The target is a Cro/C1-type helix-turn-helix domain protein from an unclassified member of the Caudoviricetes, the tailed phages.

Target sequence: MKSNKMNIPVSINVCCAKHGKSKKEFAEFLGIKSQTLSNWLGGRTKPNIFQLEMMAAFFEMTIDEFIKIGA

Starting binder, a nanobody numbered sequentially along its chain: EVQLVESGGGLVEAGGSLRLSCVASGLTSSIQLMAWFRQVPGQEREFVSHIKIEGGKTYYADSVKGRFTISRDNAKNAMYLQMNELKPDDTAVYYCAAFAIWDDSSGNRLPRLFWGQGTQVTVSS

Predicted complex (target, then binder):
């Protein structure tokens, strides 16, 4: 059984840092409240697949590439 | 700007089918993704399905996989959701969404998420 799992908070943090984007800018881009982003980063809730596609597009990569960053 | 107009909602008995349409107008060439979401009063919007404009790859929520089919007609700037084997739990307002990205004159990416007004789907038992 493979245990390699995605870690979306890490993907978001790394990509925001590499692209010089604040968490505020990122939340505004996605059209979400800061609390929603905080919940994702804290692992309390998870973004849906459409939101993951928007994140990947914002950082100019595929969804698979985006997920691998946090893996 | 992108404008989205949904249609095709209504009342249907359980086991029935409906076909939703979403027509996009305005600066549609910048659209990257189009999607369907749904919302029951008092709950957050729930992802249903989306389609990538480039390549046409589709995605579905587990709750609708095998029953719903998303498709797009590029010539009409239209997206459709064929909903088969409808259940009372599918009752909701269905929203069309479009995600677009423009580059400004300075090279900055300008992402925008657009929503339609919604169309009611009611599935009676």
């Amino acid at each position: 059984m493979k245990s390699n799992k995605m870690n979306i908070p890490v993907s978001i943090n790394v990509c925001c840092a590499k692209h010089g984007k604040s968490k505020k800018e990122f939340a505004e881009f996605l059209g979400i409240k800061s609390q929603t982003l905080s919940n994702w980063l804290g692992g309390r809730t998870k973004p849906n697949i459409f939101q993951l596609e928007m994140m990947a597009a914002f950082f100019e990569m595929t969804i698979d590439e985006f997920i691998k960053i946090g893996a | 700007e992108v404008q989205l107009v949904e249609s095709g909602g209504g009342l249907v008995e359980a086991g029935g089918s409906l076909r939703l349409s979403c027509v996009a107008s305005g600066l549609t060439s910048s659209i990257q993704l189009m999607a369907w979401f749904r919302q029951v009063p008092g709950q957050e919007r729930e992802f249903v399905s989306h389609i990538k404009i480039e390549g046409g790859k589709t995605y579905y929520a587990d709750s609708v996989k095998g029953r719903f089919t998303i498709s797009r007609d590029n010539a009409k700037n239209a997206m459709y959701l064929q909903m088969n084997e409808l259940k009372p739990d599918d009752t909701a307002v269905y929203y069309c969404a479009a995600f677009a990205i423009w580059d400004d004159s300075s090279g900055n990416r300008l992402p925008r998420l657009f929503w339609g007004q919604g169309t009611q789907v009611t599935v009676s038992s």

The site is a largely helical, nonpolar patch around the target's Phe29, Ile49, Phe50, Met54, Ala57 and Phe58, accompanied by the acidic Glu53 and Glu60. All structures and binding outcomes here are computed, not measured. Each mutant is built on and compared with the incumbent, the best design so far.

Leu33Met alters a binder CDR1 residue that rests against the target's Phe50, Glu53 and Met54. In the computational screen, it is predicted to leave binding about unchanged. Methionine meets the same residues, apparently a fair substitute in size and hydrophobicity, and the incumbent stays.

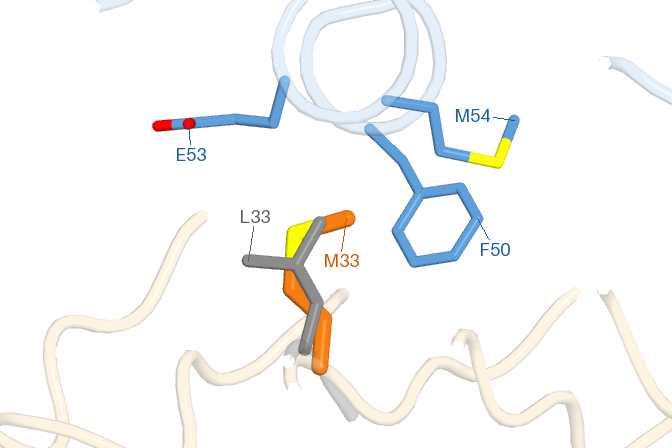
Leu33Met beside target Phe50, Glu53 and Met54, with the old side chain gray, the new one orange and target residues blue. Dashes in these pictures mark polar contacts in a single prediction; some don't hold up in repeat predictions, and the text doesn't count them.

Phe99Arg + Leu113Arg replaces CDR3 residues that contact the target's Phe29 and Met54, and its Phe50, respectively. The modelled target is engaged less well than by the incumbent. No reliable pose emerges. Burying charge against nonpolar surface is probably costly, though the mutations cannot be judged separately.

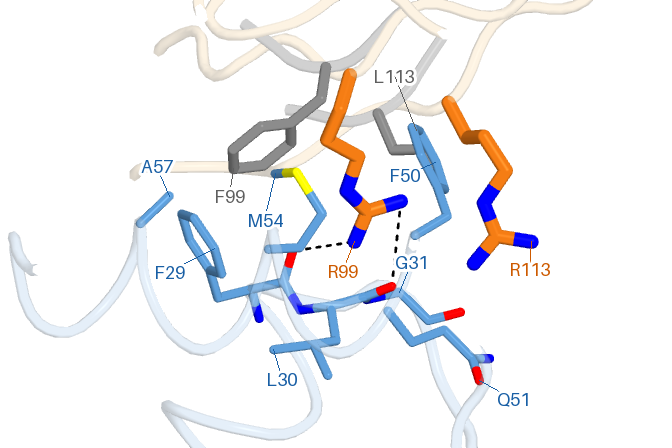
Phe99Arg + Leu113Arg with target residues including Phe29, Phe50 and Met54.

Phe99Pro changes only the ring that meets the target's Phe29 and Met54. What follows for predicted binding is impairment. The complex cannot be modelled with confidence. Proline, like arginine, removes the aromatic surface, and it may also distort the backbone.

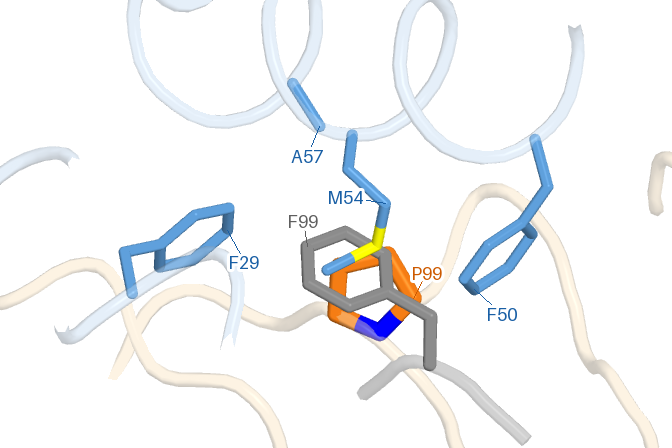
Phe99Pro near target Phe29, Phe50, Met54 and Ala57.

Gly55Asp + Asn108Ile changes binder positions in CDR2 and CDR3, neither in steady contact with the target. Its computed binding is judged worse. The pose becomes uncertain, and the contacts offer no explanation.

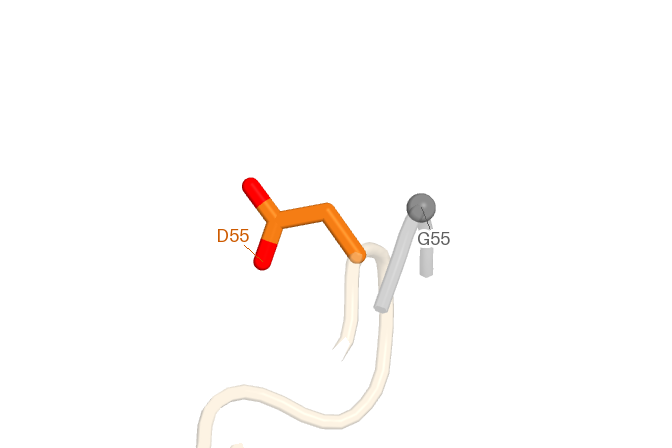
Gly55Asp, with no target residue close enough to be drawn.

Lys52Val + Pro111Leu replaces a CDR2 lysine, salt-bridged to the target's Glu53, and a CDR3 proline lying against its Phe29 and Phe58. The predicted outcome is a loss of binding. There is no dependable pose. Valine cannot keep the ion pair and leucine may crowd the target's rings, so either could be responsible.

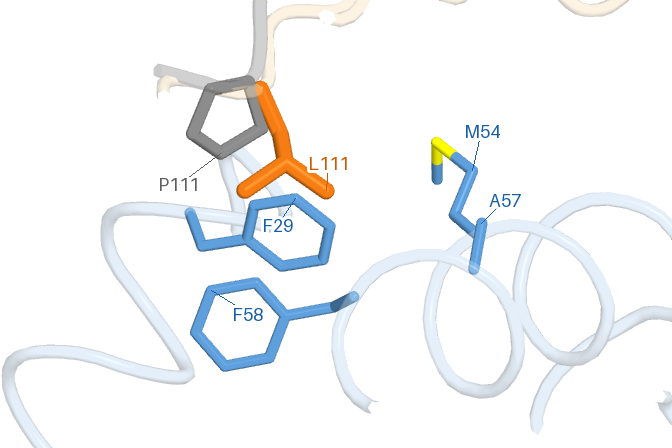
Pro111Leu laid onto the earlier design's pose, near target Phe29, Met54, Ala57 and Phe58.

Pro111Gly removes the same proline from beside the target's Phe29 and Phe58. The mutant is annotated as affinity-enhancing in the prediction and becomes the incumbent. Glycine only grazes target Phe29, but the binder's Ile101 now reaches that ring. A smaller, more flexible residue may let CDR3 settle into a better fit.

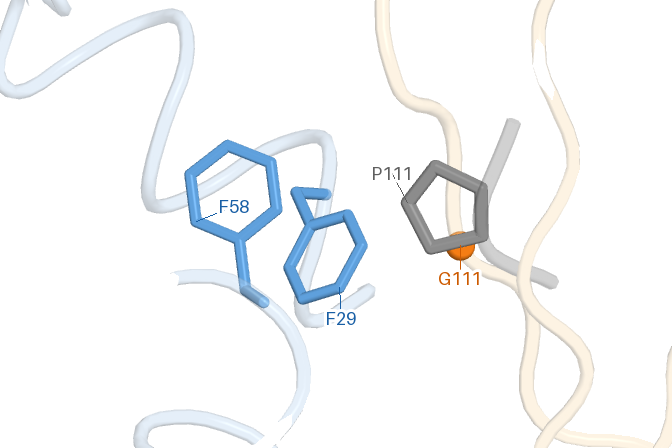
Pro111Gly beside target Phe29 and Phe58.

Leu110Val shortens a CDR3 side chain that just brushes the target's Phe29. It is predicted to leave binding much the same and is not adopted. Valine's contact is equally faint, suggesting that leucine's extra length contributes little.

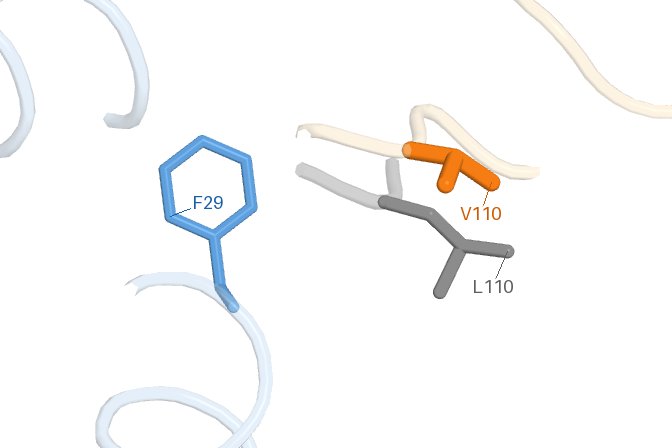
Leu110Val beside target Phe29.

Ile101Gln changes the CDR3 residue now nestled against the target's Phe29 and Ala57. In the model, the target is engaged far less well. No trustworthy pose is found, plausibly because a polar amide gives up water here without gaining a suitable partner.

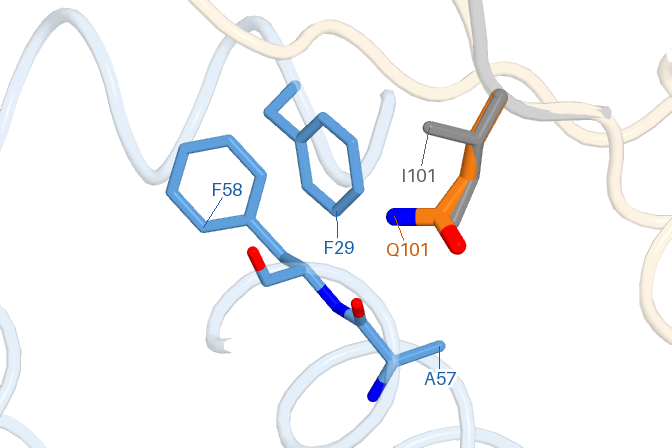
Ile101Gln laid onto the earlier design's pose, near target Phe29, Ala57 and Phe58.

Ala35Lys replaces a CDR1 methyl group that touches the target's Phe50. The expected consequence for binding is severe impairment. The binder can no longer be placed confidently, and the space beside this ring probably cannot hold a long, charged chain.

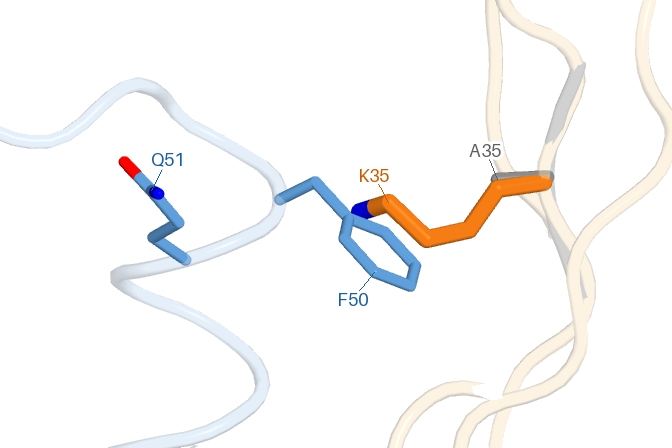
Ala35Lys laid onto the earlier design's pose, near target Phe50 and Gln51.

His50Tyr + Leu110Val combines a change in CDR2, where histidine contacts the target's Ile49, Phe50 and Glu53, with the shortening beside its Phe29. Predicted binding is judged better, and both mutations enter the incumbent. Tyrosine keeps those contacts and hydrogen-bonds to target Glu53, while the binder's Tyr59 gives up its own bond to that residue. The binder's Val110 remains marginal and was neutral alone, so the tyrosine is the likelier source of the gain.

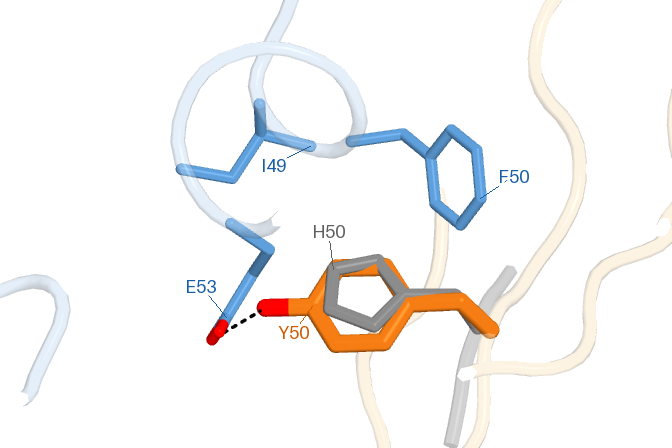
His50Tyr with target Ile49, Phe50 and Glu53.

Arg109Phe replaces a CDR3 arginine that salt-bridges to the target's Glu60, hydrogen-bonds to the backbone of its Ala57 and Phe58, and lies against Phe58 and Glu60. The computed outcome is a loss of binding. Phenylalanine retains only the contact with target Phe58, which apparently cannot make up for the polar interactions.

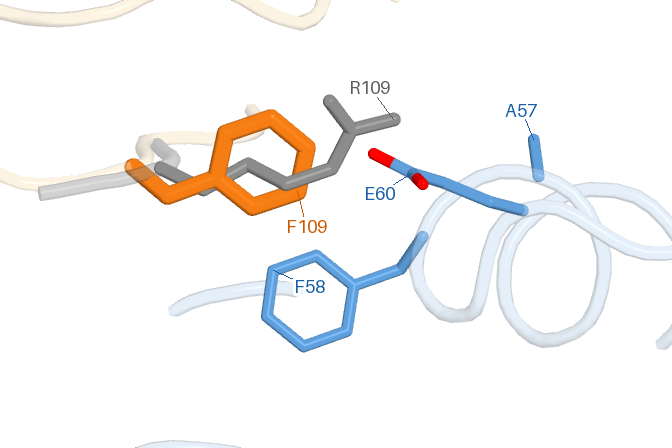
Arg109Phe near target Ala57, Phe58 and Glu60.

Ala35Ser + Tyr59Ala alters binder residues that touch the target's Phe50 and Ile49, respectively. The mutant is predicted to be affinity-lowering. Serine still meets target Phe50, but the new alanine has no steady contact. Uncovering target Ile49 is a plausible cost, as is placing a hydroxyl beside a nonpolar ring, and neither is tested alone.

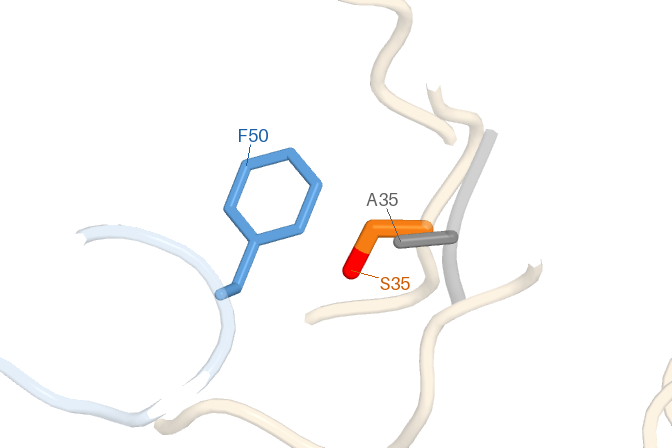
Ala35Ser beside target Phe50.

Gly111Pro restores the original CDR3 residue where glycine skims the target's Glu28 and Phe29. It is predicted to weaken binding greatly. Proline regains contact with target Phe29, but the binder's Arg109 no longer lies against target Phe58. The fit of the whole loop seems to matter more than direct contact at this position.

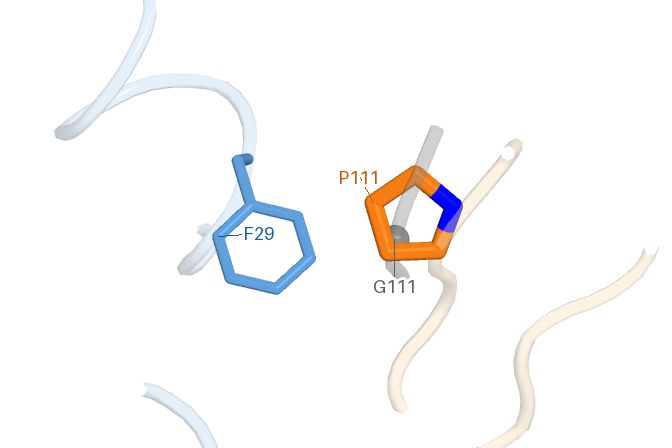
Gly111Pro beside target Phe29.

Tyr50Trp enlarges the binder ring that contacts the target's Ile49 and Phe50 and hydrogen-bonds to its Glu53. The modelled engagement is far poorer than the incumbent's. No convincing pose remains. The indole lacks tyrosine's hydroxyl and may be too broad for a space that accepts histidine or tyrosine.

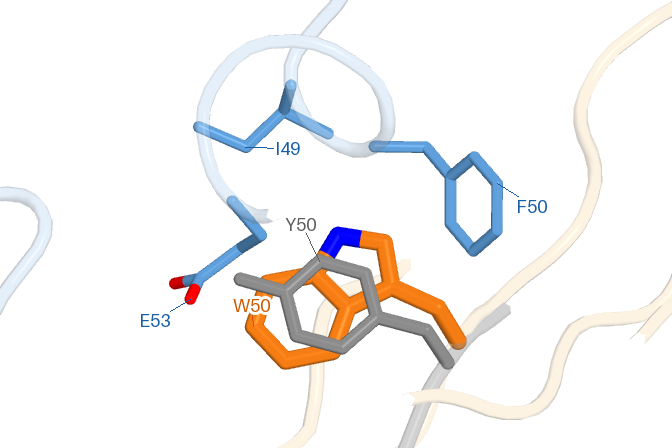
Tyr50Trp with target Ile49, Phe50 and Glu53.

Leu33Val + Tyr59Ile changes the binder leucine against the target's Phe50, Glu53 and Met54, and the tyrosine against its Ile49. What follows for computed binding is a large impairment. The pose is unresolved. Both replacements are shorter and branch near the backbone, so they may fail to reach their partners, though the cost cannot be assigned to either.

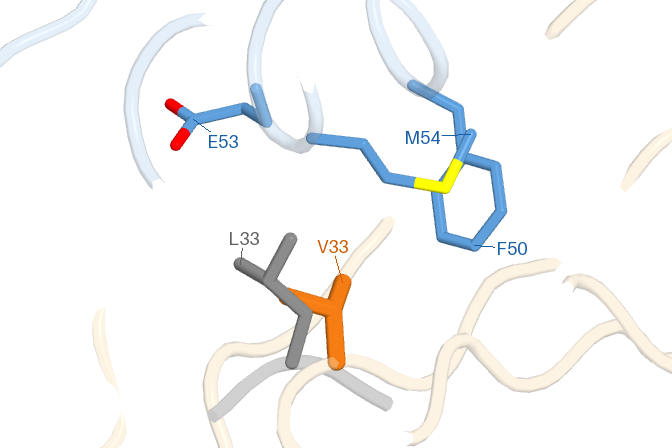
Leu33Val near target Phe50, Glu53 and Met54.

Asp103Thr + Asn108Gly alters CDR3 residues with no steady target contact. Its predicted binding is judged far better, and it becomes the incumbent. Threonine stays clear of the target and glycine only brushes its Lys21, but their neighbours shift. The binder's Arg109 gains a backbone hydrogen bond to target Lys21, its Ile101 reaches target Phe58, and its Phe99 trades target Phe29 for Leu30. The loop appears to reseat itself, an effect that cannot be credited to either mutation alone.

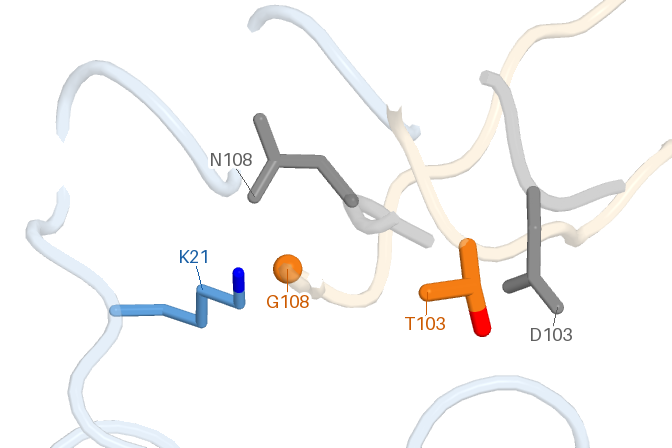
Asn108Gly and Asp103Thr with target Lys21.

Arg109Trp replaces the binder arginine that now links the target's Lys21, Ala57, Phe58 and Glu60. The predicted outcome is a large loss of binding. Modelling yields no secure pose. Like phenylalanine, tryptophan cannot reproduce the salt bridge and hydrogen bonding of a guanidinium group, which probably explains both results.

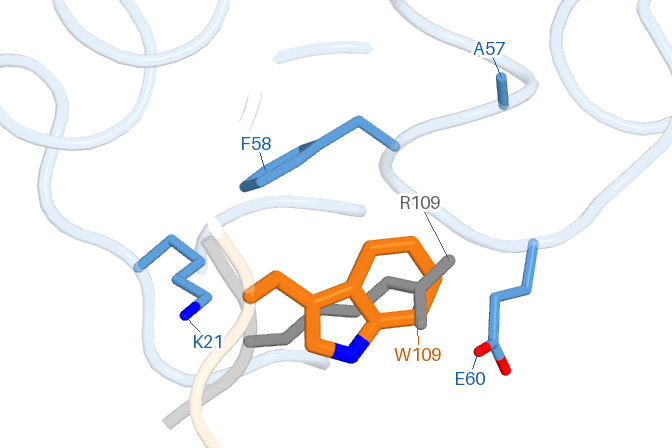
Arg109Trp near target Lys21, Ala57, Phe58 and Glu60.

Val110Asn + Gly111Ser changes a binder valine now settled against the target's Phe29 and a glycine that grazes its Phe29 and Phe58. The mutant is annotated as strongly affinity-lowering in the prediction. Serine hydrogen-bonds to the backbone of target Phe29 and contacts Phe58, while asparagine makes only faint contact with Phe29. The binder's Phe99 loses target Leu30, and its Arg109 loses the bond to target Lys21. Together the mutations seem to undo the loop's seating, despite the new hydrogen bond.

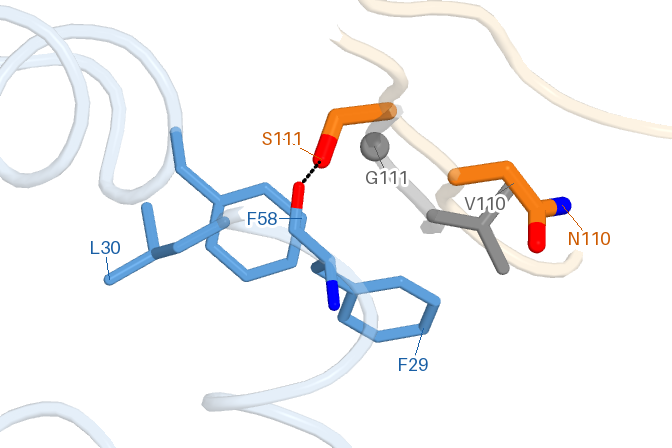
Gly111Ser and Val110Asn with target Phe29, Leu30 and Phe58.

The best design overall carries His50Tyr + Asp103Thr + Asn108Gly + Leu110Val + Pro111Gly. It is predicted to bind far better than the starting nanobody, with a confidently modelled interface.

Final sequence: EVQLVESGGGLVEAGGSLRLSCVASGLTSSIQLMAWFRQVPGQEREFVSYIKIEGGKTYYADSVKGRFTISRDNAKNAMYLQMNELKPDDTAVYYCAAFAIWTDSSGGRVGRLFWGQGTQVTVSS

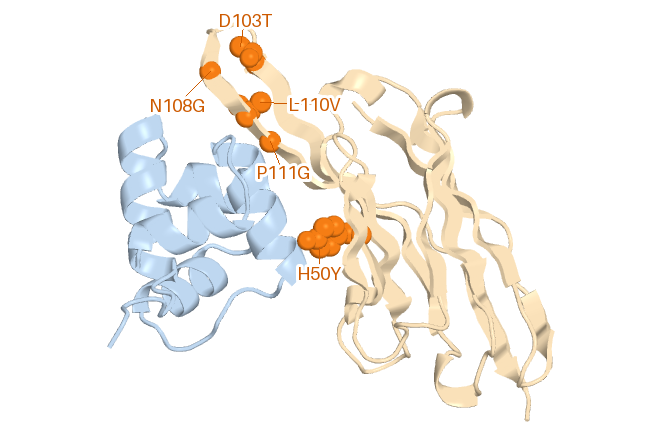
The final complex, with the target pale blue, the binder pale orange and side chains that differ from the start as orange spheres.

For this target, the predictions favor a well-fitted nonpolar surface with precisely placed polar partners. Target Phe50 is surrounded by the binder's Leu33, Ala35, Phe37, Phe47, Tyr50 and Leu113, and target Ile49 by its Phe47, Tyr50 and Tyr59. Binder position 33 accepts leucine or methionine, while position 35 appears to need a small side chain. Binder Phe99, Ile101 and Val110 provide hydrophobic cover for target Phe29, Leu30, Met54, Ala57 and Phe58.

Among polar contacts, the models favor binder Tyr50 and Lys52 facing target Glu53, and binder Arg109 pairing with target Glu60 and the nearby backbone. They also favor glycine at binder position 111, and Thr103 together with Gly108, which seem to work through the shape of CDR3. The changes to avoid are charged or polar groups against the nonpolar patch, tryptophan at binder position 50, aromatic replacements for its Arg109, and proline at its positions 99 and 111.